Designing a minibinder against RacP

The target is the RacP protein from Actinomycetes: MSTRQLVTATELSAYQVRAGVTYLRDVAAAEHMTPLTWSRRDGYRFSAEPGDWIAYERACVRTELTRIARLISATVEPHAARLPDDDWVQLVLGQLTGVKSALGLLVRAG

The starting binder: KKKKKKKKKKKFAKTFKFFKKKIKKNLSDEIFKKLDKIQDKIDDIGDDGDEKELVKSLKKLAKKNPLVQALLLLVLIFLNQ

Folding the sequences together gives this model.
Amino acid sequence: MSTRQLVTATELSAYQVRAGVTYLRDVAAAEHMTPLTWSRRDGYRFSAEPGDWIAYERACVRTELTRIARLISATVEPHAARLPDDDWVQLVLGQLTGVKSALGLLVRAG
Amino acid sequence: KKKKKKKKKKKFAKTFKFFKKKIKKNLSDEIFKKLDKIQDKIDDIGDDGDEKELVKSLKKLAKKNPLVQALLLLVLIFLNQ
């Protein structure tokens, strides 16, 4: 079911639906529930299929890769260009570039 | 198809029971007793069970209770997959 379908069926707000789904996802990590996944095709689902889990995990990793890449290009790289001898910016640039590479391998490994 | 539907119902009942116990400490005794009655109805519902009445009962309890709201979402997602 999609967020829109859940709003209609429950008469809750979109924020209440998202908060409730966040709670379900946290509880689903417990021993007795399958993971809660989301996809554009299927919406929210308690899937028993490892393929659905992998697809959701890769989508989430891709989101984090995008966020880190923007932090590097928009802030850290300009900072390092202006202050190349600053120990902090060189540490952050090095570490975040490494994290970006690791996340990139996970996205491409599929 | 009857075997898949019976297996899904058994798994649903187990998942509902687990979640109900998980949130017990954060519920009033009155709400918890009402959830117990709903759980008993899940165990007794046959193939022609009234899933709409289950959802209707949970919607009443969920109005101002975020944990019952989460349980309602669990029910809807599980029953429609």
């Amino acid at each position: 079911m999609s967020t829109r379908q859940l709003v209609t069926a429950t008469e809750l707000s979109a924020y209440q639906v998202r908060a409730g789904v966040t709670y379900l996802r946290d509880v689903a990590a417990a021993e007795h529930m399958t993971p809660l996944t989301w996809s554009r095709r299927d919406g929210y689902r308690f899937s028993a299929e490892p393929g659905d889990w992998i697809a959701y995990e890769r989508a989430c990793v891709r989101t984090e890769l995008t966020r880190i890449a923007r932090l590097i290009s928009a802030t850290v790289e300009p900072h390092a260009a202006r202050l190349p001898d600053d120990d902090w910016v060189q540490l952050v640039l090095g570490q975040l570039t490494g994290v970006k590479s690791a996340l990139g391998l996970l996205v491409r490994a599929g | 198809k009857k075997k898949k539907k019976k297996k899904k119902k058994k798994k649903f009942a187990k998942t509902f029971k687990f979640f109900k116990k998980k949130i017990k400490k954060n519920l009033s005794d009155e709400i918890f007793k009402k959830l117990d009655k709903i759980q008993d109805k899940i165990d007794d519902i046959g193939d022609d069970g009234d899933e709409k009445e289950l959802v209707k009962s949970l919607k009443k309890l969920a109005k101002k209770n975020p944990l019952v709201q989460a349980l309602l979402l669990l029910v809807l997602i599980f029953l429609n997959q």

All structures and binding effects here are predicted by computer, not measured in a laboratory.

1. In the starting binder, Gln69 touches target Leu12, Leu73 meets target Leu6, Val17 and Gly20, and Phe78 grazes target Phe46. What do Gln69Glu, Leu73Ile and Phe78Tyr, all in helix 4, do together? Computed binding goes down, and the starting design remains the current lead. Glu69 adds a hydrogen bond to target Gln16, Ile73 reaches target Leu24, and Tyr78 rests against target Phe46. These gains do not explain the decline, though binder Phe18 and Lys59 lose some packing elsewhere.

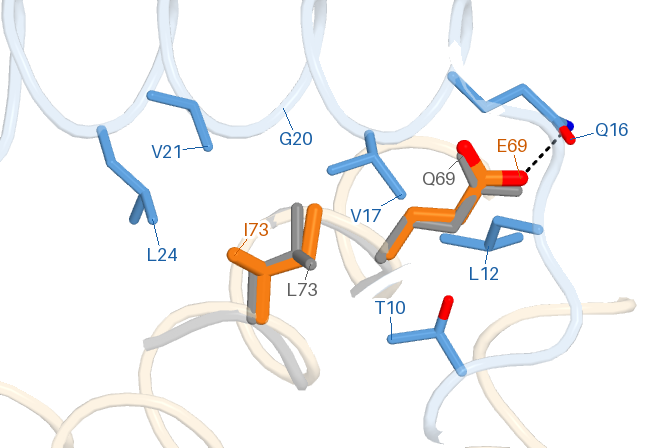
Leu73Ile and Gln69Glu near target Leu12, Gln16, Val17 and Leu24, with old side chains gray, new ones orange and target residues blue. The close-ups each come from a single predicted structure, whose polar contacts are dashed; only those that persist from model to model count as bonds in the text.

2. Binder Ile23 touches target Tyr23, Leu73 faces target Leu6, Val17 and Gly20, and Leu74 lies against target Leu24 and Phe46. How does a mutant with Ile23Met, Leu73Asp and Leu74Trp fare? It scores far below the current lead and cannot be placed reliably on the target. Burying a charged aspartate among nonpolar residues is probably costly, and tryptophan may crowd its site, but the effects cannot be separated.

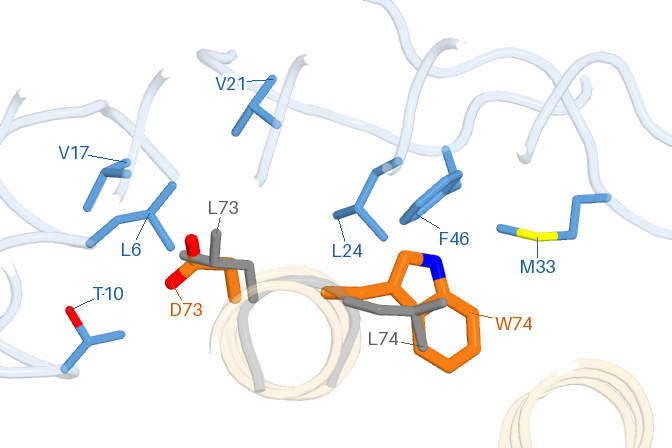
Leu73Asp and Leu74Trp laid onto the earlier design's pose, near target Leu6, Val17, Leu24 and Phe46.

3. On binder helix 1, Lys11 and Lys22 only brush target Thr34 and Val27, respectively, while Phe18 contacts target Ala30, His32 and Met33. What follows from Lys11Arg, Phe18Lys and Lys22Tyr? Predicted affinity is higher, and this mutant becomes the current lead. Arg11 hydrogen-bonds to the backbone of target Phe46 and touches Ala48 nearby. Lys18 bonds to the backbone of target Glu31, and Tyr22 covers target Val27 and Glu31. Engaging two nearly idle positions may account for the gain.

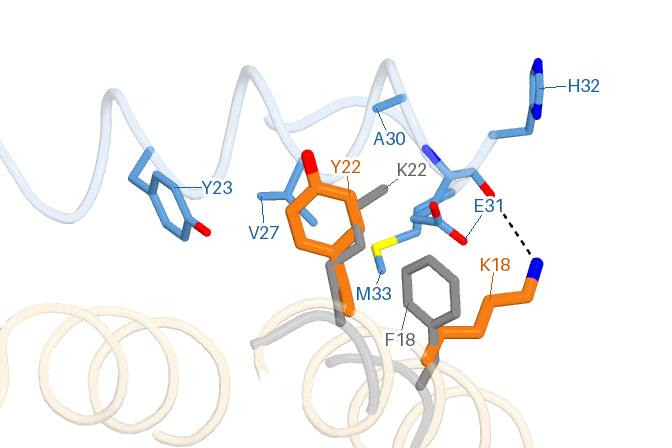
Phe18Lys and Lys22Tyr beside target Val27, Ala30, Glu31, His32 and Met33.

4. Binder Phe19 sits against target Tyr23, Leu24 and Val27, Ile23 against target Tyr23, and Leu72 against target Thr10. What happens with Phe19Trp, Ile23Val and Leu72Met? Computed binding goes down sharply. Trp19 trades target Tyr23 for Met33 and the shorter Val23 loses steady contact, although Met72 adds target Leu12. Uncovering the target's Tyr23 ring may contribute, as may the loss of binder Lys18's hydrogen bond.

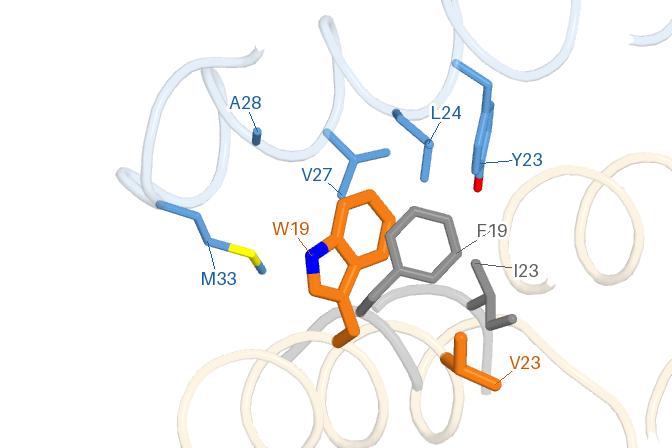
Phe19Trp and Ile23Val near target Tyr23, Leu24, Val27 and Met33.

5. Binder Lys59 forms a salt bridge with target Glu11, Ile77 nestles among target Leu36, Tyr44, Arg45 and Phe46, and Gln81 bonds to the backbone of that phenylalanine. What is the effect of Lys59Ile, Ile77Asp and Gln81Ile? The mutant is predicted to bind far worse, with no dependable bound arrangement. Isoleucine side chains can supply neither polar link, and aspartate brings charge to a largely hydrophobic patch, so any of the three could be responsible.

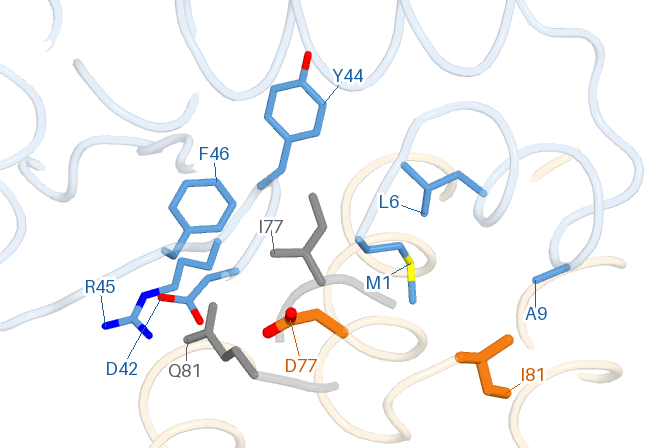
Ile77Asp and Gln81Ile with target Leu6, Tyr44, Arg45 and Phe46.

6. Binder Thr15 touches target Met33, Leu67 touches target Tyr23, and Leu73 and Leu74 together cover target Leu6, Val17, Gly20, Leu24 and Phe46. Where do Thr15Asp, Leu67Trp, Leu73Ile and Leu74Met leave the design? It scores above the current lead and replaces it. Asp15 hydrogen-bonds to both the backbone and side chain of target Thr34, while Trp67 stays on target Tyr23. Ile73 adds target Leu24, and Met74 adds target Met33. New polar anchoring alongside preserved hydrophobic packing is a plausible explanation, though no one mutation can be credited.

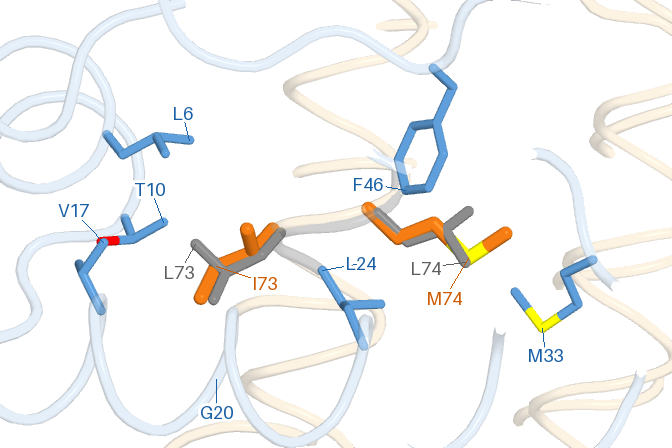
Leu73Ile and Leu74Met among target Leu6, Val17, Leu24, Met33 and Phe46.

7. Binder Gln69 still leans on target Leu12. What does Gln69Glu do alone? Predicted affinity is about the same, so glutamine stays. Glu69 keeps that contact and adds a hydrogen bond to target Gln16, which perhaps only repays the cost of drawing the charged group away from water.

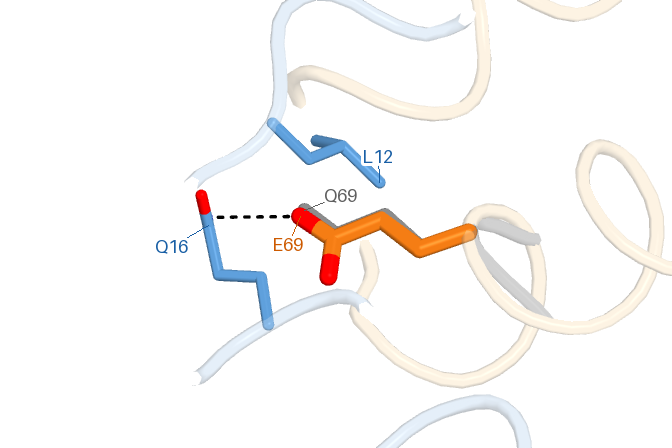
Gln69Glu beside target Leu12 and Gln16.

8. Binder Lys18 bonds to the backbone of target Glu31, and Gln69 touches target Leu12. Ala70 fits against target Gly20, Tyr23 and Leu24, and Leu76 against target Met1 and Ala9. How do Lys18Leu, Gln69Met, Ala70Gly and Leu76Glu compare? Together they are predicted to impair binding. Leu18 loses the hydrogen bond and Gly70 hardly reaches the target, although Met69 adds target Gln16 and Glu76 adds target Thr10. Glycine may also loosen the helix, and glutamate may suit its mostly nonpolar neighbors poorly.

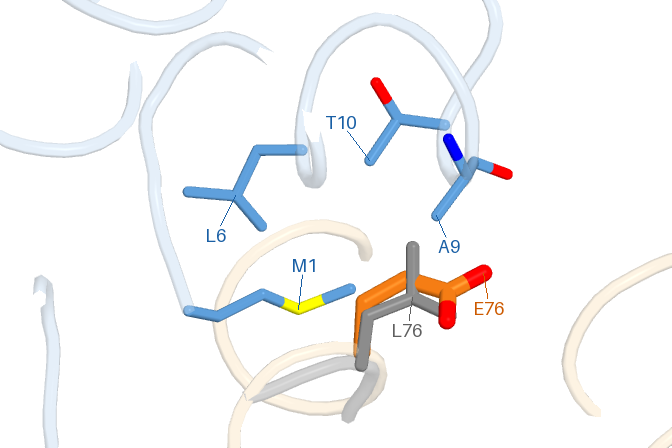
Leu76Glu near target Met1, Leu6, Ala9 and Thr10.

9. Binder Lys59 pairs with target Glu11, Pro66 touches target Tyr23, Gln69 touches target Leu12, and Ile77 spans target Leu6, Leu36 and Tyr44 through Phe46. What comes of Lys59Gln, Pro66Trp, Gln69Trp and Ile77Val? Predicted affinity is lower. Both tryptophans keep the old partners, but Gln59 gives up the salt bridge and Val77 no longer reaches either target leucine. The missing charge pair and thinner packing are likely contributors.

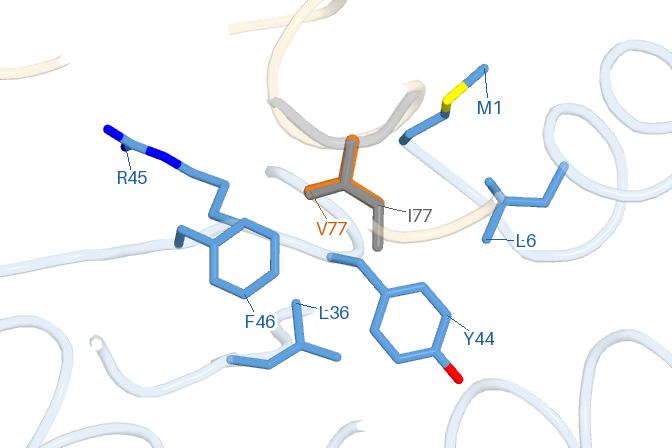
Ile77Val with target Leu6, Leu36, Tyr44, Arg45 and Phe46.

10. Binder Lys6, early in helix 1, has no lasting contact with the target. Does reversing its charge with Lys6Glu matter? Computed binding is essentially unchanged, and the mutation is not kept. Glu6 finds no partner either, which probably explains the indifference.

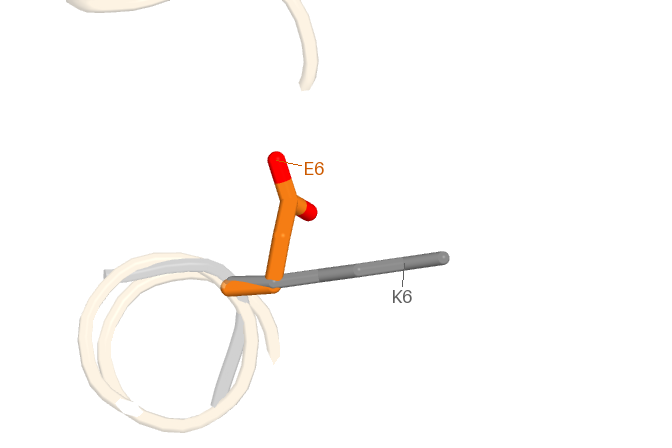
Lys6Glu, with no target residue close enough to be drawn.

11. Binder Trp67 rests on target Tyr23. What does the smaller ring of Trp67Tyr do? The mutant scores about level with the current lead, which is retained. Tyr67 holds the same partner while neighboring contacts shift, suggesting that either aromatic side chain serves here.

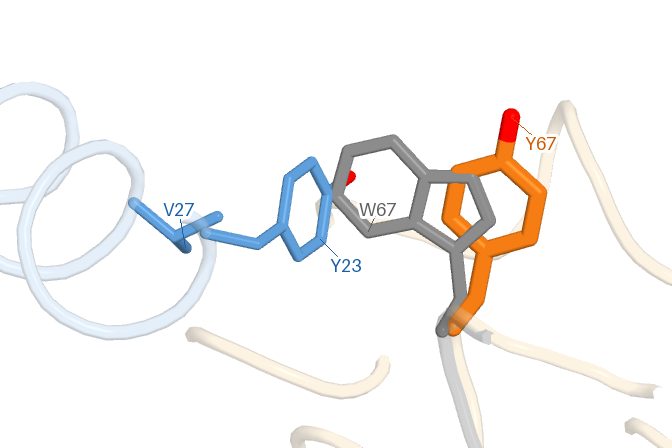
Trp67Tyr beside target Tyr23 and Val27.

12. At the end of helix 4, binder Asn80 touches target Met1. Does lengthening it with Asn80Gln make a difference? Predicted affinity hardly moves, and asparagine stays. Gln80 offers the same amide group and meets the same methionine, so the extra carbon appears to add nothing.

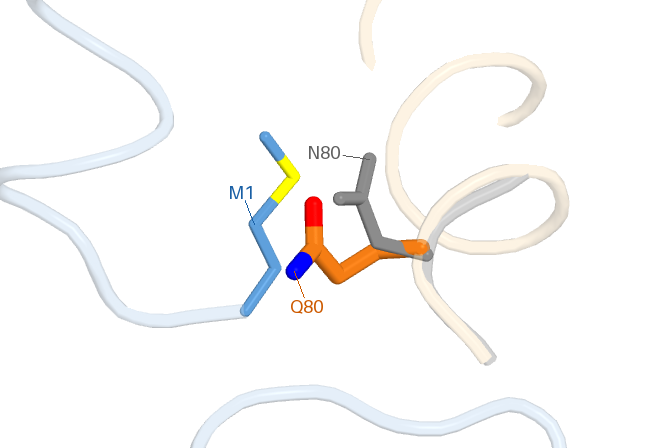
Asn80Gln next to target Met1.

13. Binder Ile77 is surrounded by target Leu6, Leu36, Tyr44, Arg45 and Phe46. How does this site respond to Ile77Trp? Computed binding goes down steeply. Trp77 loses target Arg45 but reaches target Met1, Val21 and Leu24. A wider reach need not mean a better fit, and the rigid double ring is probably too bulky for a space that suits isoleucine.

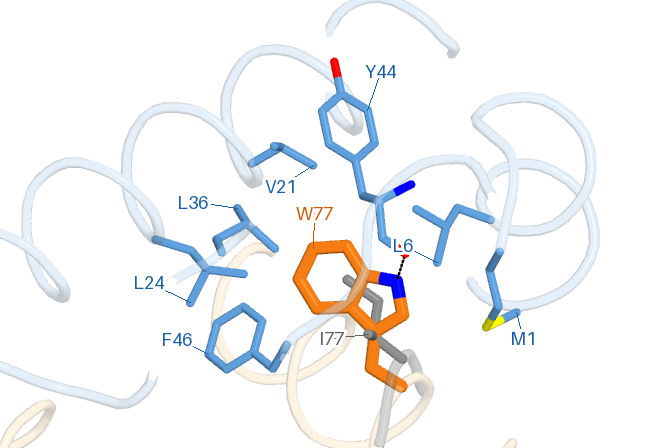
Ile77Trp among target Met1, Leu6, Val21, Leu24, Leu36, Tyr44 and Phe46.

14. Binder Asp15 and Lys18 hydrogen-bond to target Thr34 and Glu31, respectively, Tyr22 covers target Val27 and Glu31, and Gln69 touches target Leu12. What results from Asp15Glu, Lys18Phe, Tyr22Lys and Gln69Trp? This mutant is predicted to bind much worse. Glu15 still bonds to the side chain of target Thr34 but not its backbone, and Phe18 and Lys22 both let go of target Glu31. Trp69 spreads onto target Gln16 and Ala19, apparently without making up for the losses along helix 1.

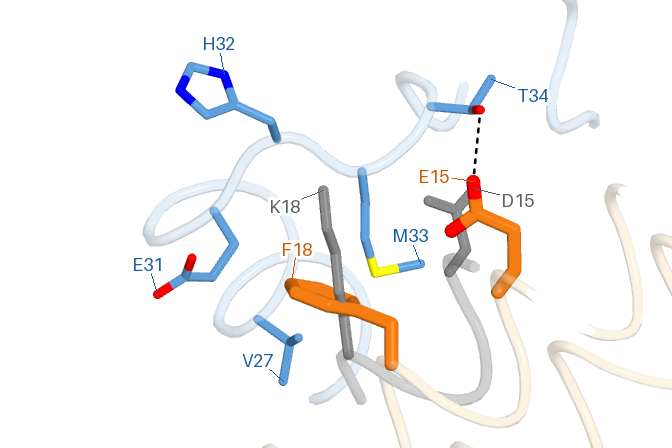
Lys18Phe and Asp15Glu near target Glu31, His32, Met33 and Thr34.

15. Binder Phe78 makes no consistent target contact in the current lead. What does adding a hydroxyl through Phe78Tyr do? It is predicted to improve binding, and the mutant becomes the current lead. Tyr78 hydrogen-bonds to target Thr34 and lies against target Phe46, while binder Arg11 regains its bond to that phenylalanine's backbone. The hydroxyl probably holds the ring in place. Mutant 1 carries the same mutation without the Thr34 bond, so the benefit may depend on the surrounding residues.

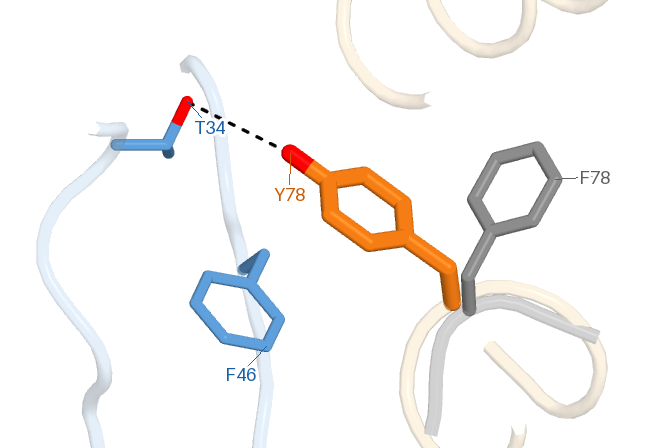
Phe78Tyr beside target Thr34 and Phe46.

16. Binder Phe19 contacts target Leu24, Val27 and Met33, Tyr22 covers target Val27, Ala30 and Glu31, and Gln69 meets target Leu12. How does the combination of Phe19Tyr, Tyr22Gln and Gln69Asn fare? It scores below the current lead. Tyr19 adds target Tyr23 and Asn69 keeps its partner, but Gln22 retains only target Val27. Losing the broad ring at position 22, or bringing a hydroxyl into the nonpolar site at 19, could explain the drop.

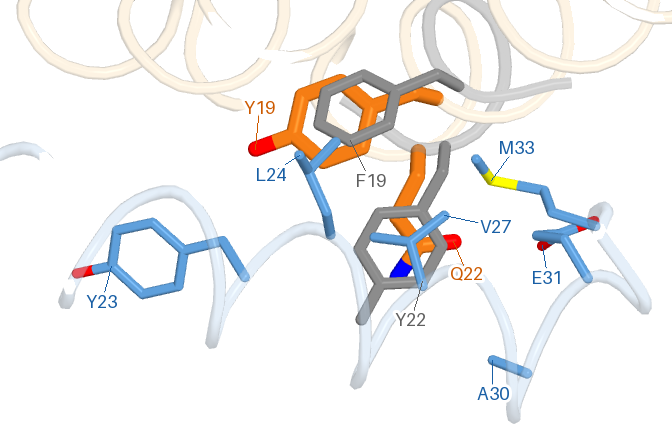
Phe19Tyr and Tyr22Gln with target Tyr23, Leu24, Val27, Ala30, Glu31 and Met33.

17. With binder Phe19 still against target Leu24, Val27 and Met33, what does Phe19Trp do by itself? Predicted affinity is lower. Trp19 keeps those partners and adds target Tyr23, but binder Lys18, Tyr22 and Pro66 each lose some packing. The larger ring seems to disturb its neighbors, which fits the poor showing of mutant 4.

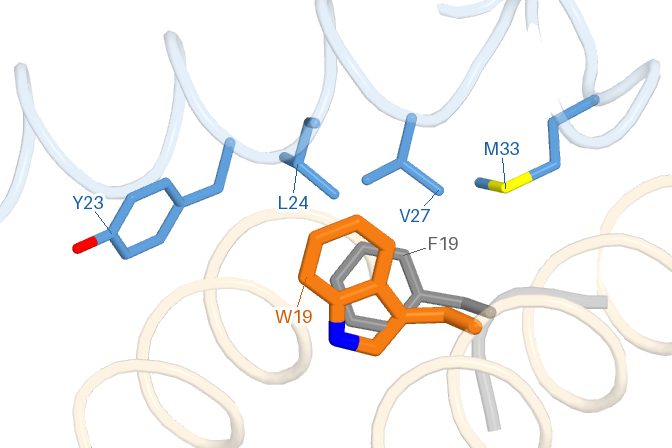
Phe19Trp near target Tyr23, Leu24, Val27 and Met33.

18. Binder Pro66, early in helix 4, touches target Tyr23. What is the effect of Pro66Lys? Computed binding holds about steady, and proline is kept. Lys66 meets the same ring, presumably through its hydrocarbon stem, while binder Ala70 slips off it. The contact at position 66 does not seem to require proline.

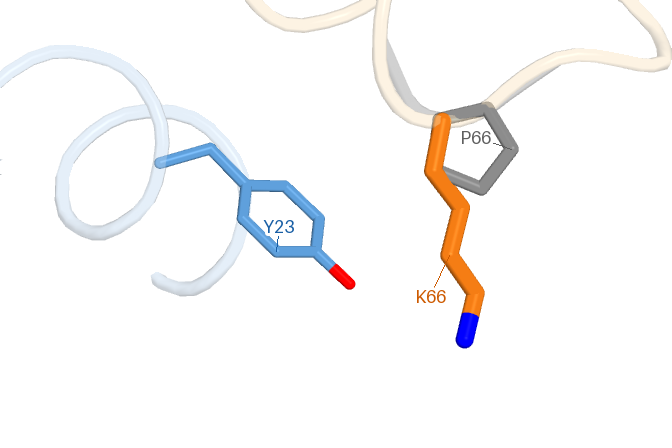
Pro66Lys next to target Tyr23.

19. Binder Leu72 lies against target Thr10. Does moving its branch point with Leu72Ile matter? The mutant is predicted to bind worse and is set aside. Ile72 only skims that threonine, and binder Lys59 loses its packing against target Glu11. Branching nearer the backbone probably leaves too little bulk where the target sits.

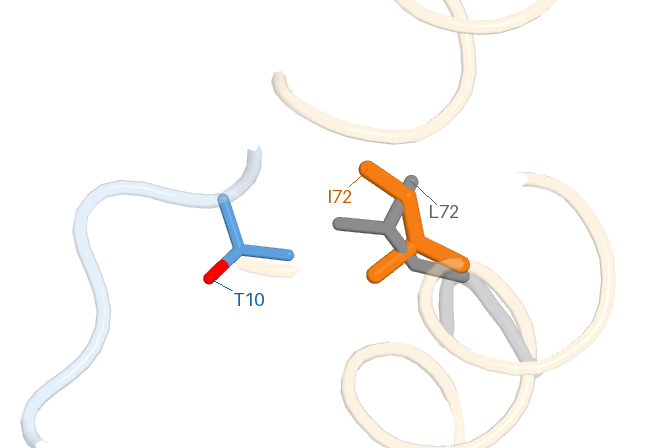
Leu72Ile beside target Thr10.

The best design overall is mutant 15, predicted to bind far better than the start. It carries Lys11Arg, Thr15Asp, Phe18Lys, Lys22Tyr, Leu67Trp, Leu73Ile, Leu74Met and Phe78Tyr.

Its sequence: KKKKKKKKKKRFAKDFKKFKKYIKKNLSDEIFKKLDKIQDKIDDIGDDGDEKELVKSLKKLAKKNPWVQALLIMVLIYLNQ

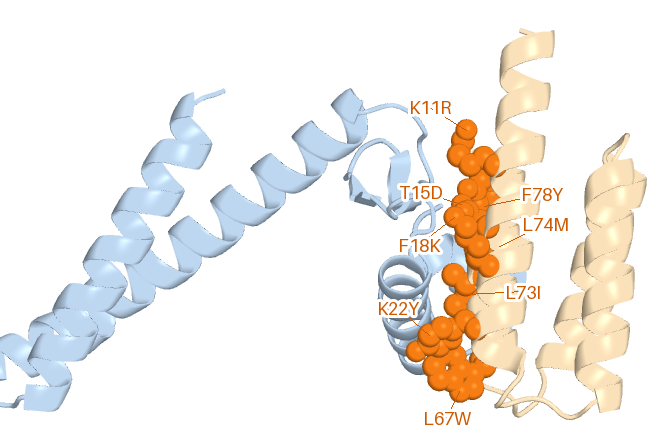
The whole final complex, with the target pale blue, the binder pale orange and side chains that differ from the start as orange spheres.

Against RacP, the predictions favor a binder whose helix 4 presents a closely fitted hydrophobic face: small Ala70 against target Gly20 and Tyr23, Leu72 on target Thr10, and medium-sized nonpolar residues at 73, 74, 76 and 77 across target Leu6, Val17, Leu24 and Phe46. Tyrosine is preferred to phenylalanine at 78, where it can bond to target Thr34, and either tryptophan or tyrosine serves at 67.

On helix 1, they favor Phe19 and Tyr22 around target Val27, with Arg11, Asp15 and Lys18 hydrogen-bonding to the target backbone. Designs that keep binder Lys59 paired with target Glu11 and Gln81 bonded to target Phe46 also do better in the predictions, although the evidence for all of these except Phe19 comes from combined mutations. Binder positions 6, 66, 69 and 80 tolerate the single mutations tried without gaining from them. The predictions argue against tryptophan at 19 or 77 and isoleucine at 72 and, less directly, against glycine at 70 and acidic residues at 73, 76 or 77.